Client: Which surface of the target, arsenate reductase from Legionella, does this 63-residue minibinder cover?

The target sequence is: MQKITIYHNPRCSKSRKALELLQNKGISPVIIEYLKTPLDMEQLKVLRAHFALKDFVRVNESIFKELGLSLDNEKGVLQAMLKEPILMQRPIITFKNKAVIGRPPEKVLELLD

The starting binder is: NLLDRPPTTEEYQAIDEYVYERFRRRALARKGGGGALSAEEEDDLDSYTRAELVEAIRAVFGQ

Backbone model:
Amino acid sequence: MQKITIYHNPRCSKSRKALELLQNKGISPVIIEYLKTPLDMEQLKVLRAHFALKDFVRVNESIFKELGLSLDNEKGVLQAMLKEPILMQRPIITFKNKAVIGRPPEKVLELLD
Amino acid sequence: NLLDRPPTTEEYQAIDEYVYERFRRRALARKGGGGALSAEEEDDLDSYTRAELVEAIRAVFGQ
Repeated sequence: MQKITIYHNPRCSKSRKALELLQNKGISPVIIEYLKTPLDMEQLKVLRAHFALKDFVRVNESIFKELGLSLDNEKGVLQAMLKEPILMQRPIITFKNKAVIGRPPEKVLELLD
Repeated sequence: NLLDRPPTTEEYQAIDEYVYERFRRRALARKGGGGALSAEEEDDLDSYTRAELVEAIRAVFGQ
């Protein structure tokens, strides 16, 4: 059986709620704390492919502005995200070949359909 | 000691309530104070840094 994976930030209330919803369904997902164990470029590109760039990136983070990033420069954004994983939207939940951003957290349940 | 372990679910709830209003006020002030935050700006107030967590724990639980 393929495992559900959650890319988790424990200091994010929506990330905690998404994890709670999965656990309440009896699911023990693989938990990746991407701020502690940053993703490499290949992993980022796999996740990126599921979403529009504007939904994958946290443009309101101060580091986005400080680095002069633009959504017009996808390569620049992904390179910055390697070094500043806070730029990645959270939580991201994957199952089989599907992925959702758990905002609102209840979207995680769509993977179970 | 709360600073030496992850908060419980209940502790996170208290921390989240404390942090939301303070960060909302800071975000409005930086924006010039005259309007409302956009839906995206409001949505982004749901998380905090480790330093902000430590500050909140000390303010809410006296640690």

Consultant: A patch of loops and adjoining helices. The target's loops supply N9, P10, R11, C12, R58, N60, E61, R90 and R103, and its helices supply S13, K14, R16 and I86. Everything said here about binding, structures and outcomes alike, comes from computation rather than measurement. Each design is made from the best one so far, the reference, and compared with it.

Client: What does Y48F do in the binder's loop?

Consultant: The starting binder has no reliable placement on the target, so Y48 has no assignable contacts. The substitution is predicted to weaken binding. This design cannot be placed either, leaving the cost of removing the hydroxyl unexplained.

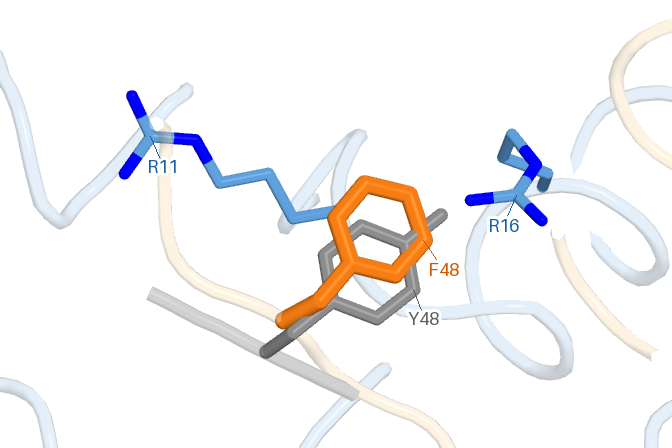
Binder substitution Y48F with target R11 and R16, the old side chain in gray, the new one in orange and target residues in blue. In every panel, a dashed line is a polar contact in that particular model; the text follows the consensus of the predictions, so the two can differ.

Client: And D16Q, in the binder's first helix?

Consultant: The partners of D16 are likewise unknown at this stage. Glutamine is expected to reduce affinity. It removes a negative charge, but the docking remains uncertain, so no particular contact can be blamed.

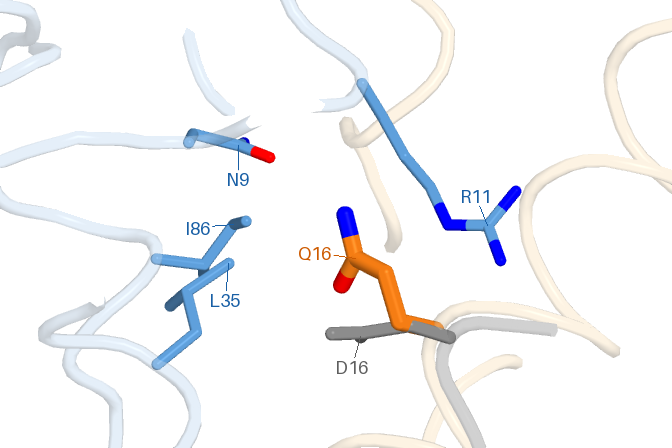
D16Q with target N9, R11, L35 and I86, the old binder laid onto the new pose.

Client: What about E17R/S47D/R50E/V60I?

Consultant: Binder position 17 is in the first helix, 47 in the loop, and 50 and 60 in the third helix, all without known contacts. Together the substitutions are predicted to strengthen binding, and this design becomes the reference.

It has a defined placement. Binder D47 lies against target C12 and forms salt bridges with R58 and R90, though near the like charge of E61. Binder E50 rests against target R11 and pairs with its charge. Binder R17 and I60 make no consistent contact. The new acids plausibly suit this arginine-rich surface, but none of the four substitutions can be credited separately.

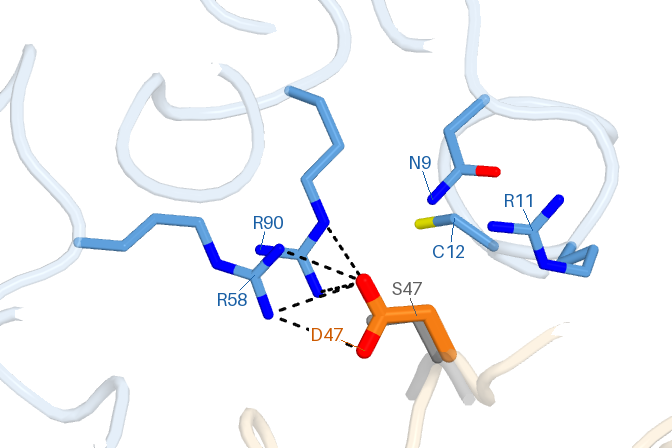
S47D with target N9, R11, C12, R58 and R90.

Client: How does E40Q/D44H/D47E/Y48E compare?

Consultant: In the binder's second helix, E40 and D44 only graze target N60. D47 has the salt bridges just described. Binder Y48 lies against target R11, makes backbone hydrogen bonds with it, and hydrogen bonds to target R16. The combination is predicted to be deleterious. The placement becomes uncertain, perhaps through losing the ring or lengthening the acid at 47, but the effects cannot be separated.

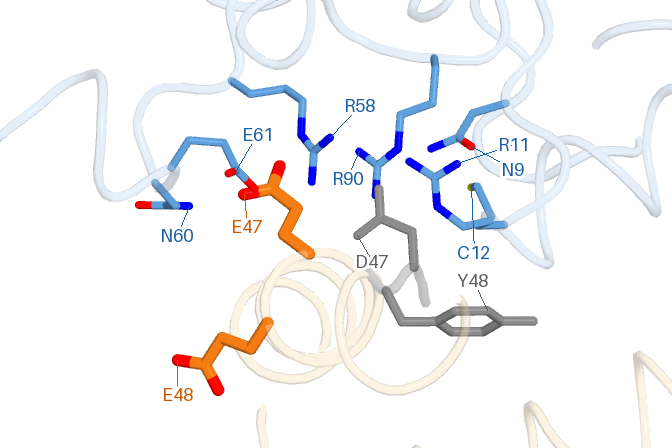
D47E and Y48E laid onto the earlier design's pose, with target R11, C12, R58, E61 and R90.

Client: What happens with E50L, at the glutamate that pairs with target R11?

Consultant: Binding is predicted to diminish, and the binder has no dependable position. Leucine could still lie along an arginine side chain but cannot pair with its charge, which suggests the salt bridge matters.

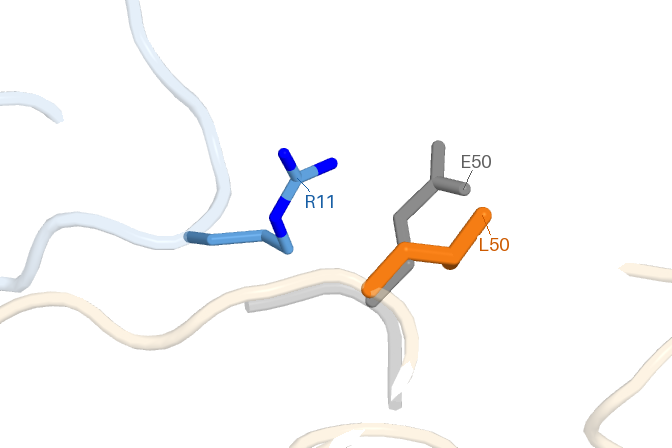
E50L with target R11.

Client: Binder D43, in the second helix, forms salt bridges with target K14 and R103. What does D43N do?

Consultant: It is predicted to be neutral, and the reference keeps D43. Asparagine hydrogen bonds to both partners and has a backbone hydrogen bond to R103. Being similar in size and still polar, it apparently makes up for the missing charge.

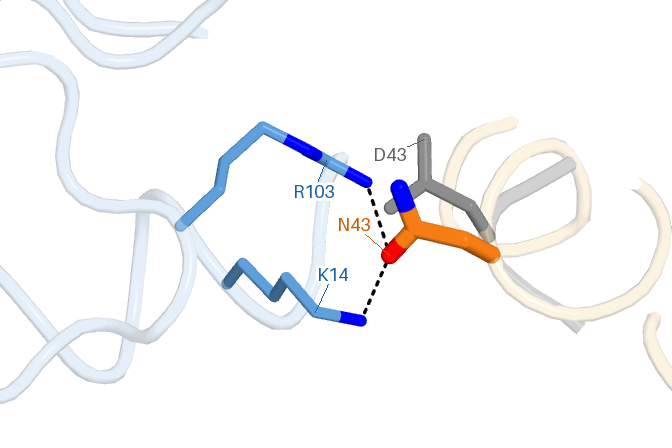
D43N with target K14 and R103.

Client: And L53F, where the leucine in the third helix rests against target R11?

Consultant: That is expected to reduce affinity sharply. No trustworthy arrangement of the complex emerges. A rigid aromatic ring may be too bulky for the space that leucine fills.

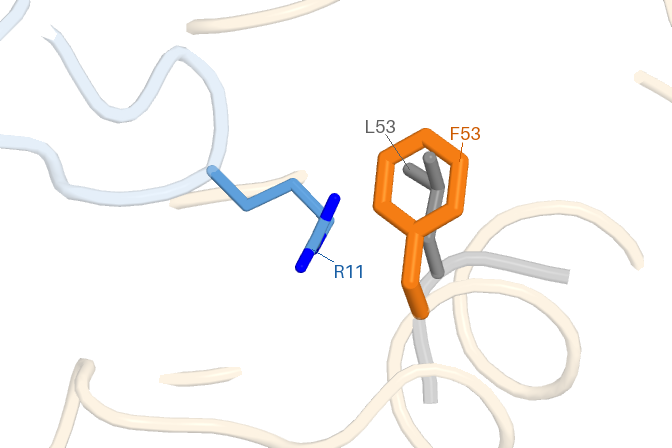
L53F laid onto the earlier design's pose, with target R11.

Client: In the reference, binder D16 forms a salt bridge with target R16. How does D16W fare?

Consultant: Tryptophan is predicted to weaken binding greatly, and the docking becomes unclear. It removes the charge and adds a large ring, and either could be responsible.

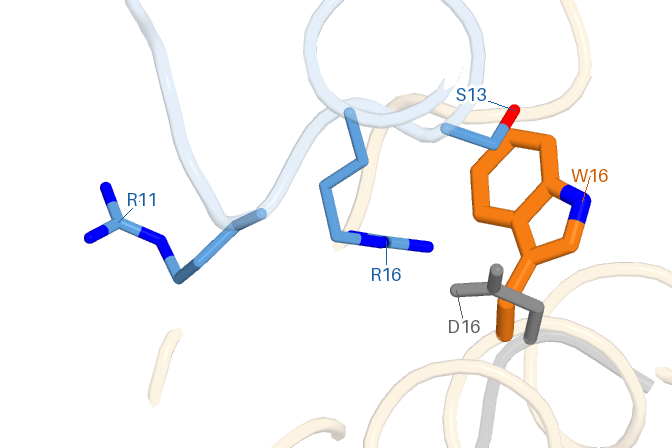
D16W laid onto the earlier design's pose, with target R11, S13 and R16.

Client: What about D47Y, at the loop aspartate touching target C12, R58 and R90?

Consultant: It is predicted to diminish binding. The design lacks a reliable placement, probably because a large, neutral tyrosine cannot stand in for a compact carboxylate between arginines.

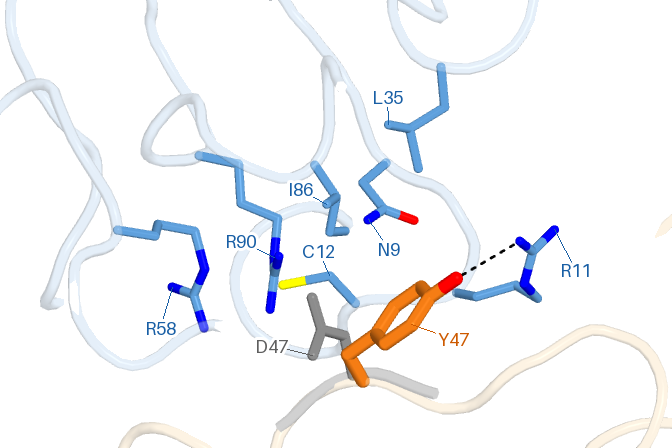
D47Y with target N9, R11, C12, R58 and R90.

Client: Binder Y12, in the first helix, leans on target R16. What is the effect of Y12D?

Consultant: The prediction is strongly deleterious, with no settled binding geometry. An acid near arginine sounds attractive, but an aromatic ring offers a broad face for arginine to lie on, and a short aspartate may reach too little of it.

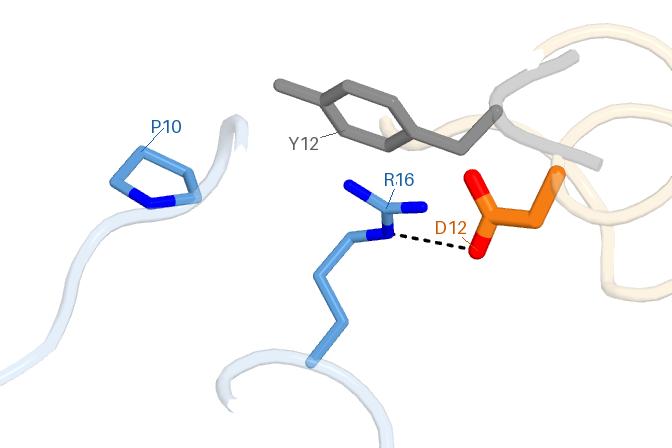
Y12D with target P10 and R16.

Client: And Y48Q, at the loop tyrosine that contacts target R11 and R16?

Consultant: A large reduction in affinity is expected, and the binder can no longer be placed with confidence. Glutamine has the same backbone groups, so the side chain seems important, perhaps for holding that backbone against R11. Y48F is also unfavorable in the starting binder, hinting that the hydroxyl counts as well as the ring.

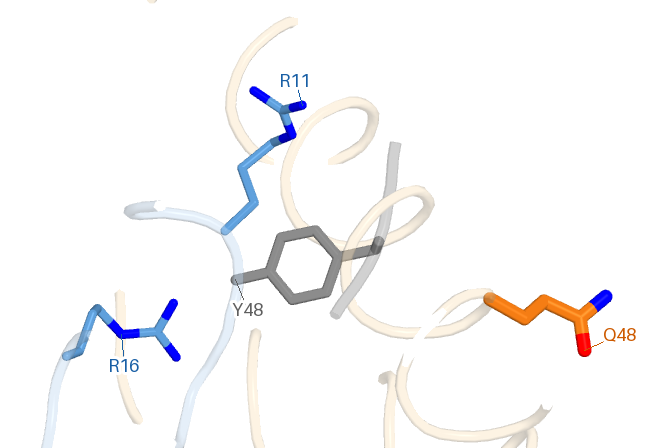
Y48Q laid onto the earlier design's pose, with target R11 and R16.

Client: What does D16L do at the aspartate paired with target R16?

Consultant: Leucine is predicted to diminish binding substantially, leaving the complex ill defined. It is much smaller than tryptophan, so bulk alone is an unlikely explanation at this position.

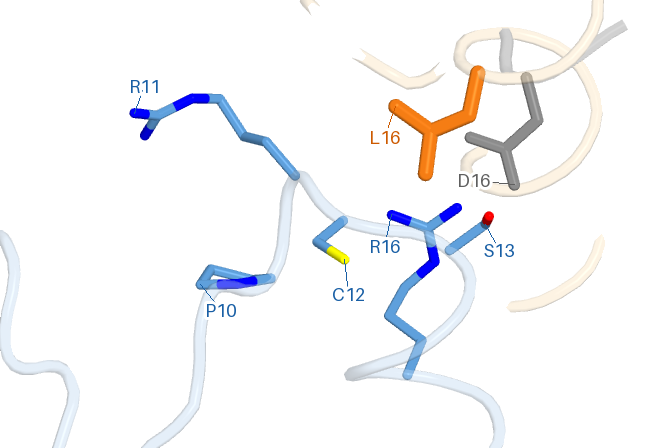
D16L laid onto the earlier design's pose, with target P10, R11, C12, S13 and R16.

Client: And D16S, putting a small polar residue at that same salt bridge?

Consultant: Binding is predicted to weaken greatly, again without a clear placement. Tryptophan, leucine and serine, like glutamine in the starting binder, all remove the negative charge. Losing the pairing with target R16 is the likeliest shared cause.

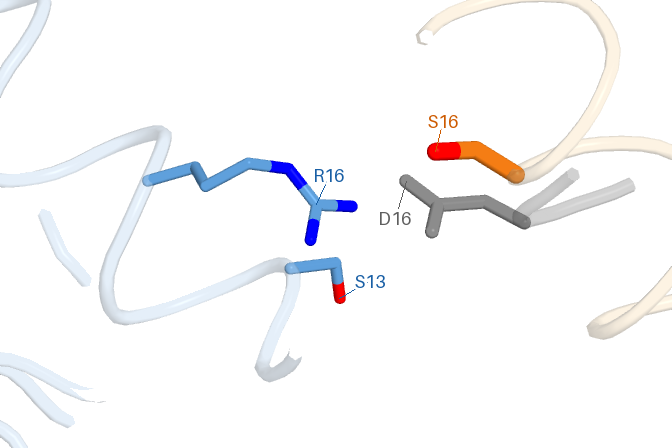
D16S laid onto the earlier design's pose, with target S13 and R16.

Client: How about D47R, at the aspartate bridging target R58 and R90?

Consultant: It is predicted to be highly deleterious, more so than tyrosine, and yields no reliable docking. Target E61 might seem a partner for arginine, but repulsion from R58 and R90 probably dominates. Reversing this charge appears costlier than removing it.

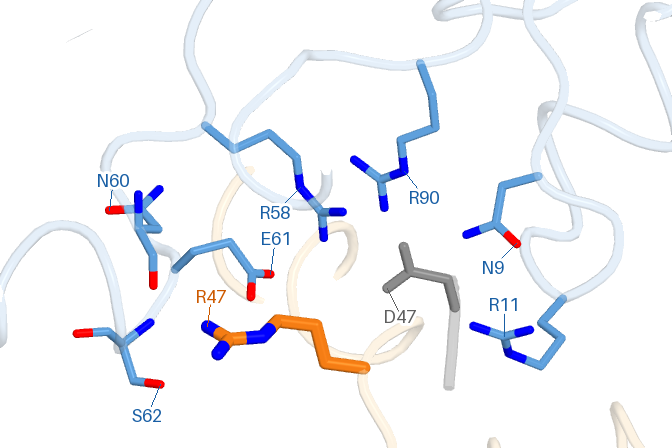
D47R laid onto the earlier design's pose, with target R11, R58, N60, E61 and R90.

Client: Binder F23, in the first helix, has no lasting contact with the target. What does F23K do?

Consultant: It is predicted to boost binding greatly, and is carried into the new reference. K23 makes no lasting contact either, but elsewhere binder D44 gains a salt bridge with target R58, while coming near the like charge of E61. Replacing a hydrophobic ring with lysine may change how the binder's helices settle, though the contacts do not establish a mechanism.

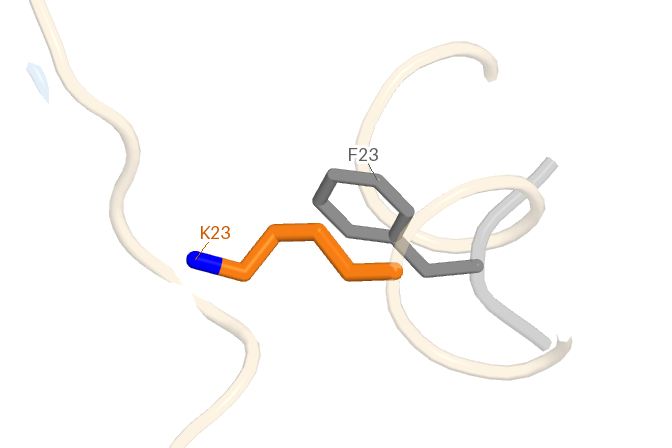
F23K, with no target residue close enough to be drawn.

Client: What about L53Y, at the leucine lying against target R11?

Consultant: Tyrosine is expected to reduce affinity. It only brushes R11, so the larger residue gives less packing. Taken with L53F, this suggests that aromatic rings fit here less well than leucine.

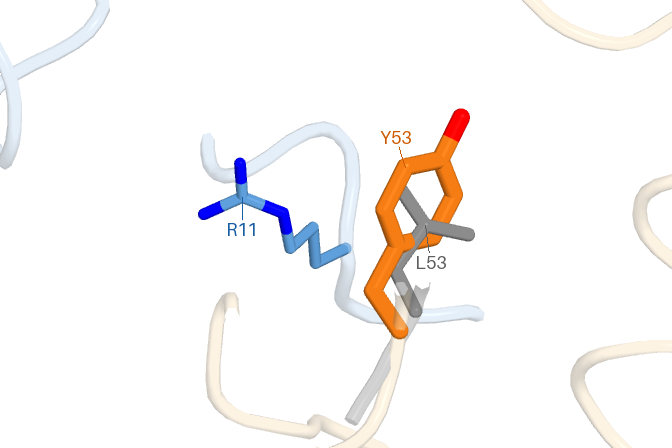
L53Y with target R11.

Client: Binder E21, in the first helix, has no consistent target partner. How does E21R fare?

Consultant: This substitution is predicted to be beneficial, and the reference now includes it. R21 has no consistent partner either, so direct contacts do not explain the gain. An altered charge balance within the binder is one possibility.

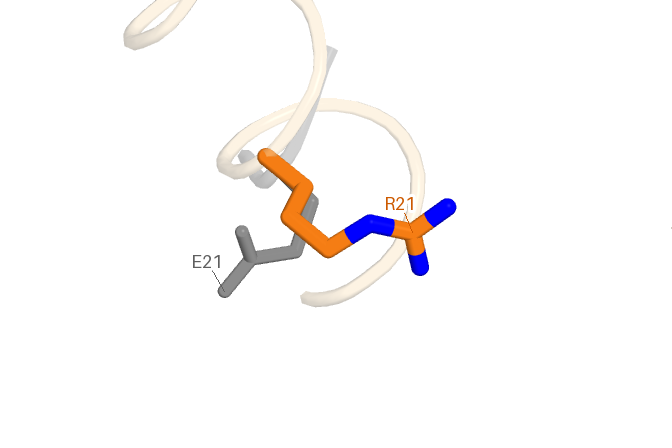
E21R, with no target residue near enough to be shown.

Client: And D43A/D44Y/D46G/E50Q?

Consultant: Binder D43 pairs with target K14 and R103, D44 now with R58 and R90, and E50 with R11. In the binder's loop, D46 forms salt bridges with target K14, R90 and R103, lies against K14, and hydrogen bonds to the backbones of S13 and K14. Replacing all four is predicted to weaken binding severely.

No dependable placement remains. Stripping so much negative charge from the interface is the likely reason, and glycine may also loosen the loop, but no single substitution can be blamed.

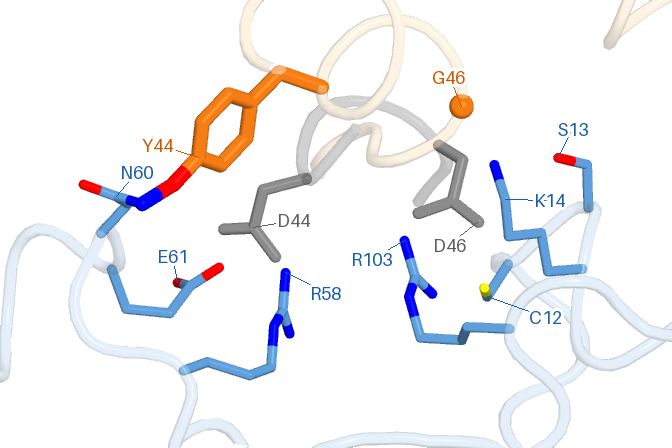
D46G and D44Y with target C12, S13, K14, R58, N60, E61 and R103.

Client: Which design is best overall?

Consultant: The one carrying E17R/E21R/F23K/S47D/R50E/V60I. Together these substitutions are expected to enhance affinity greatly over the start, and the interface is modelled with confidence.

Its sequence is: NLLDRPPTTEEYQAIDRYVYRRKRRRALARKGGGGALSAEEEDDLDDYTEAELVEAIRAIFGQ

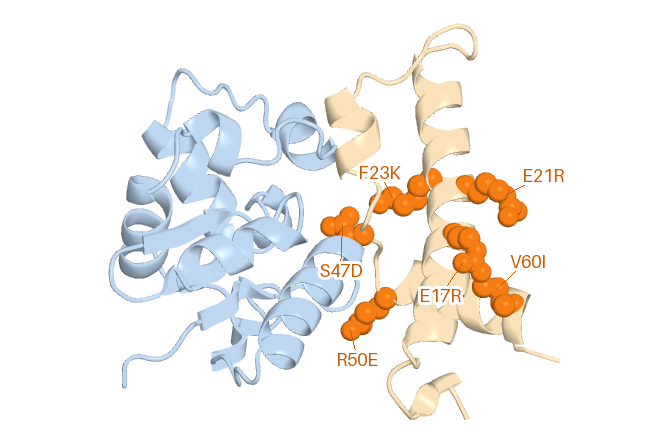
The whole final complex, with the target in pale blue, the binder in pale orange and side chains that differ from the start as orange spheres.

Client: So what does this target want from a binder?

Consultant: The predictions favor well-placed acids facing its basic residues. Binder D43, D44, D46 and D47 meet the target's cluster of K14, R58, R90 and R103, while binder D16 pairs with target R16 and binder E50 with target R11. Single substitutions support the acids at 16, 47 and 50. The case for 44 and 46 rests on contacts and combined substitutions, and 43 accepts asparagine.

They also favor packing against the arginines: binder Y12 on target R16, and binder Y48 and L53 on target R11, with the backbone of Y48 hydrogen bonded there. Away from the interface, they prefer lysine at 23 and arginine at 21, for uncertain reasons.

They argue against neutralizing the acids at 16, 47 or 50, placing a positive charge at 47, putting an aromatic ring at 53, or giving up either interface tyrosine, even for an acid that seems to match the target's charge.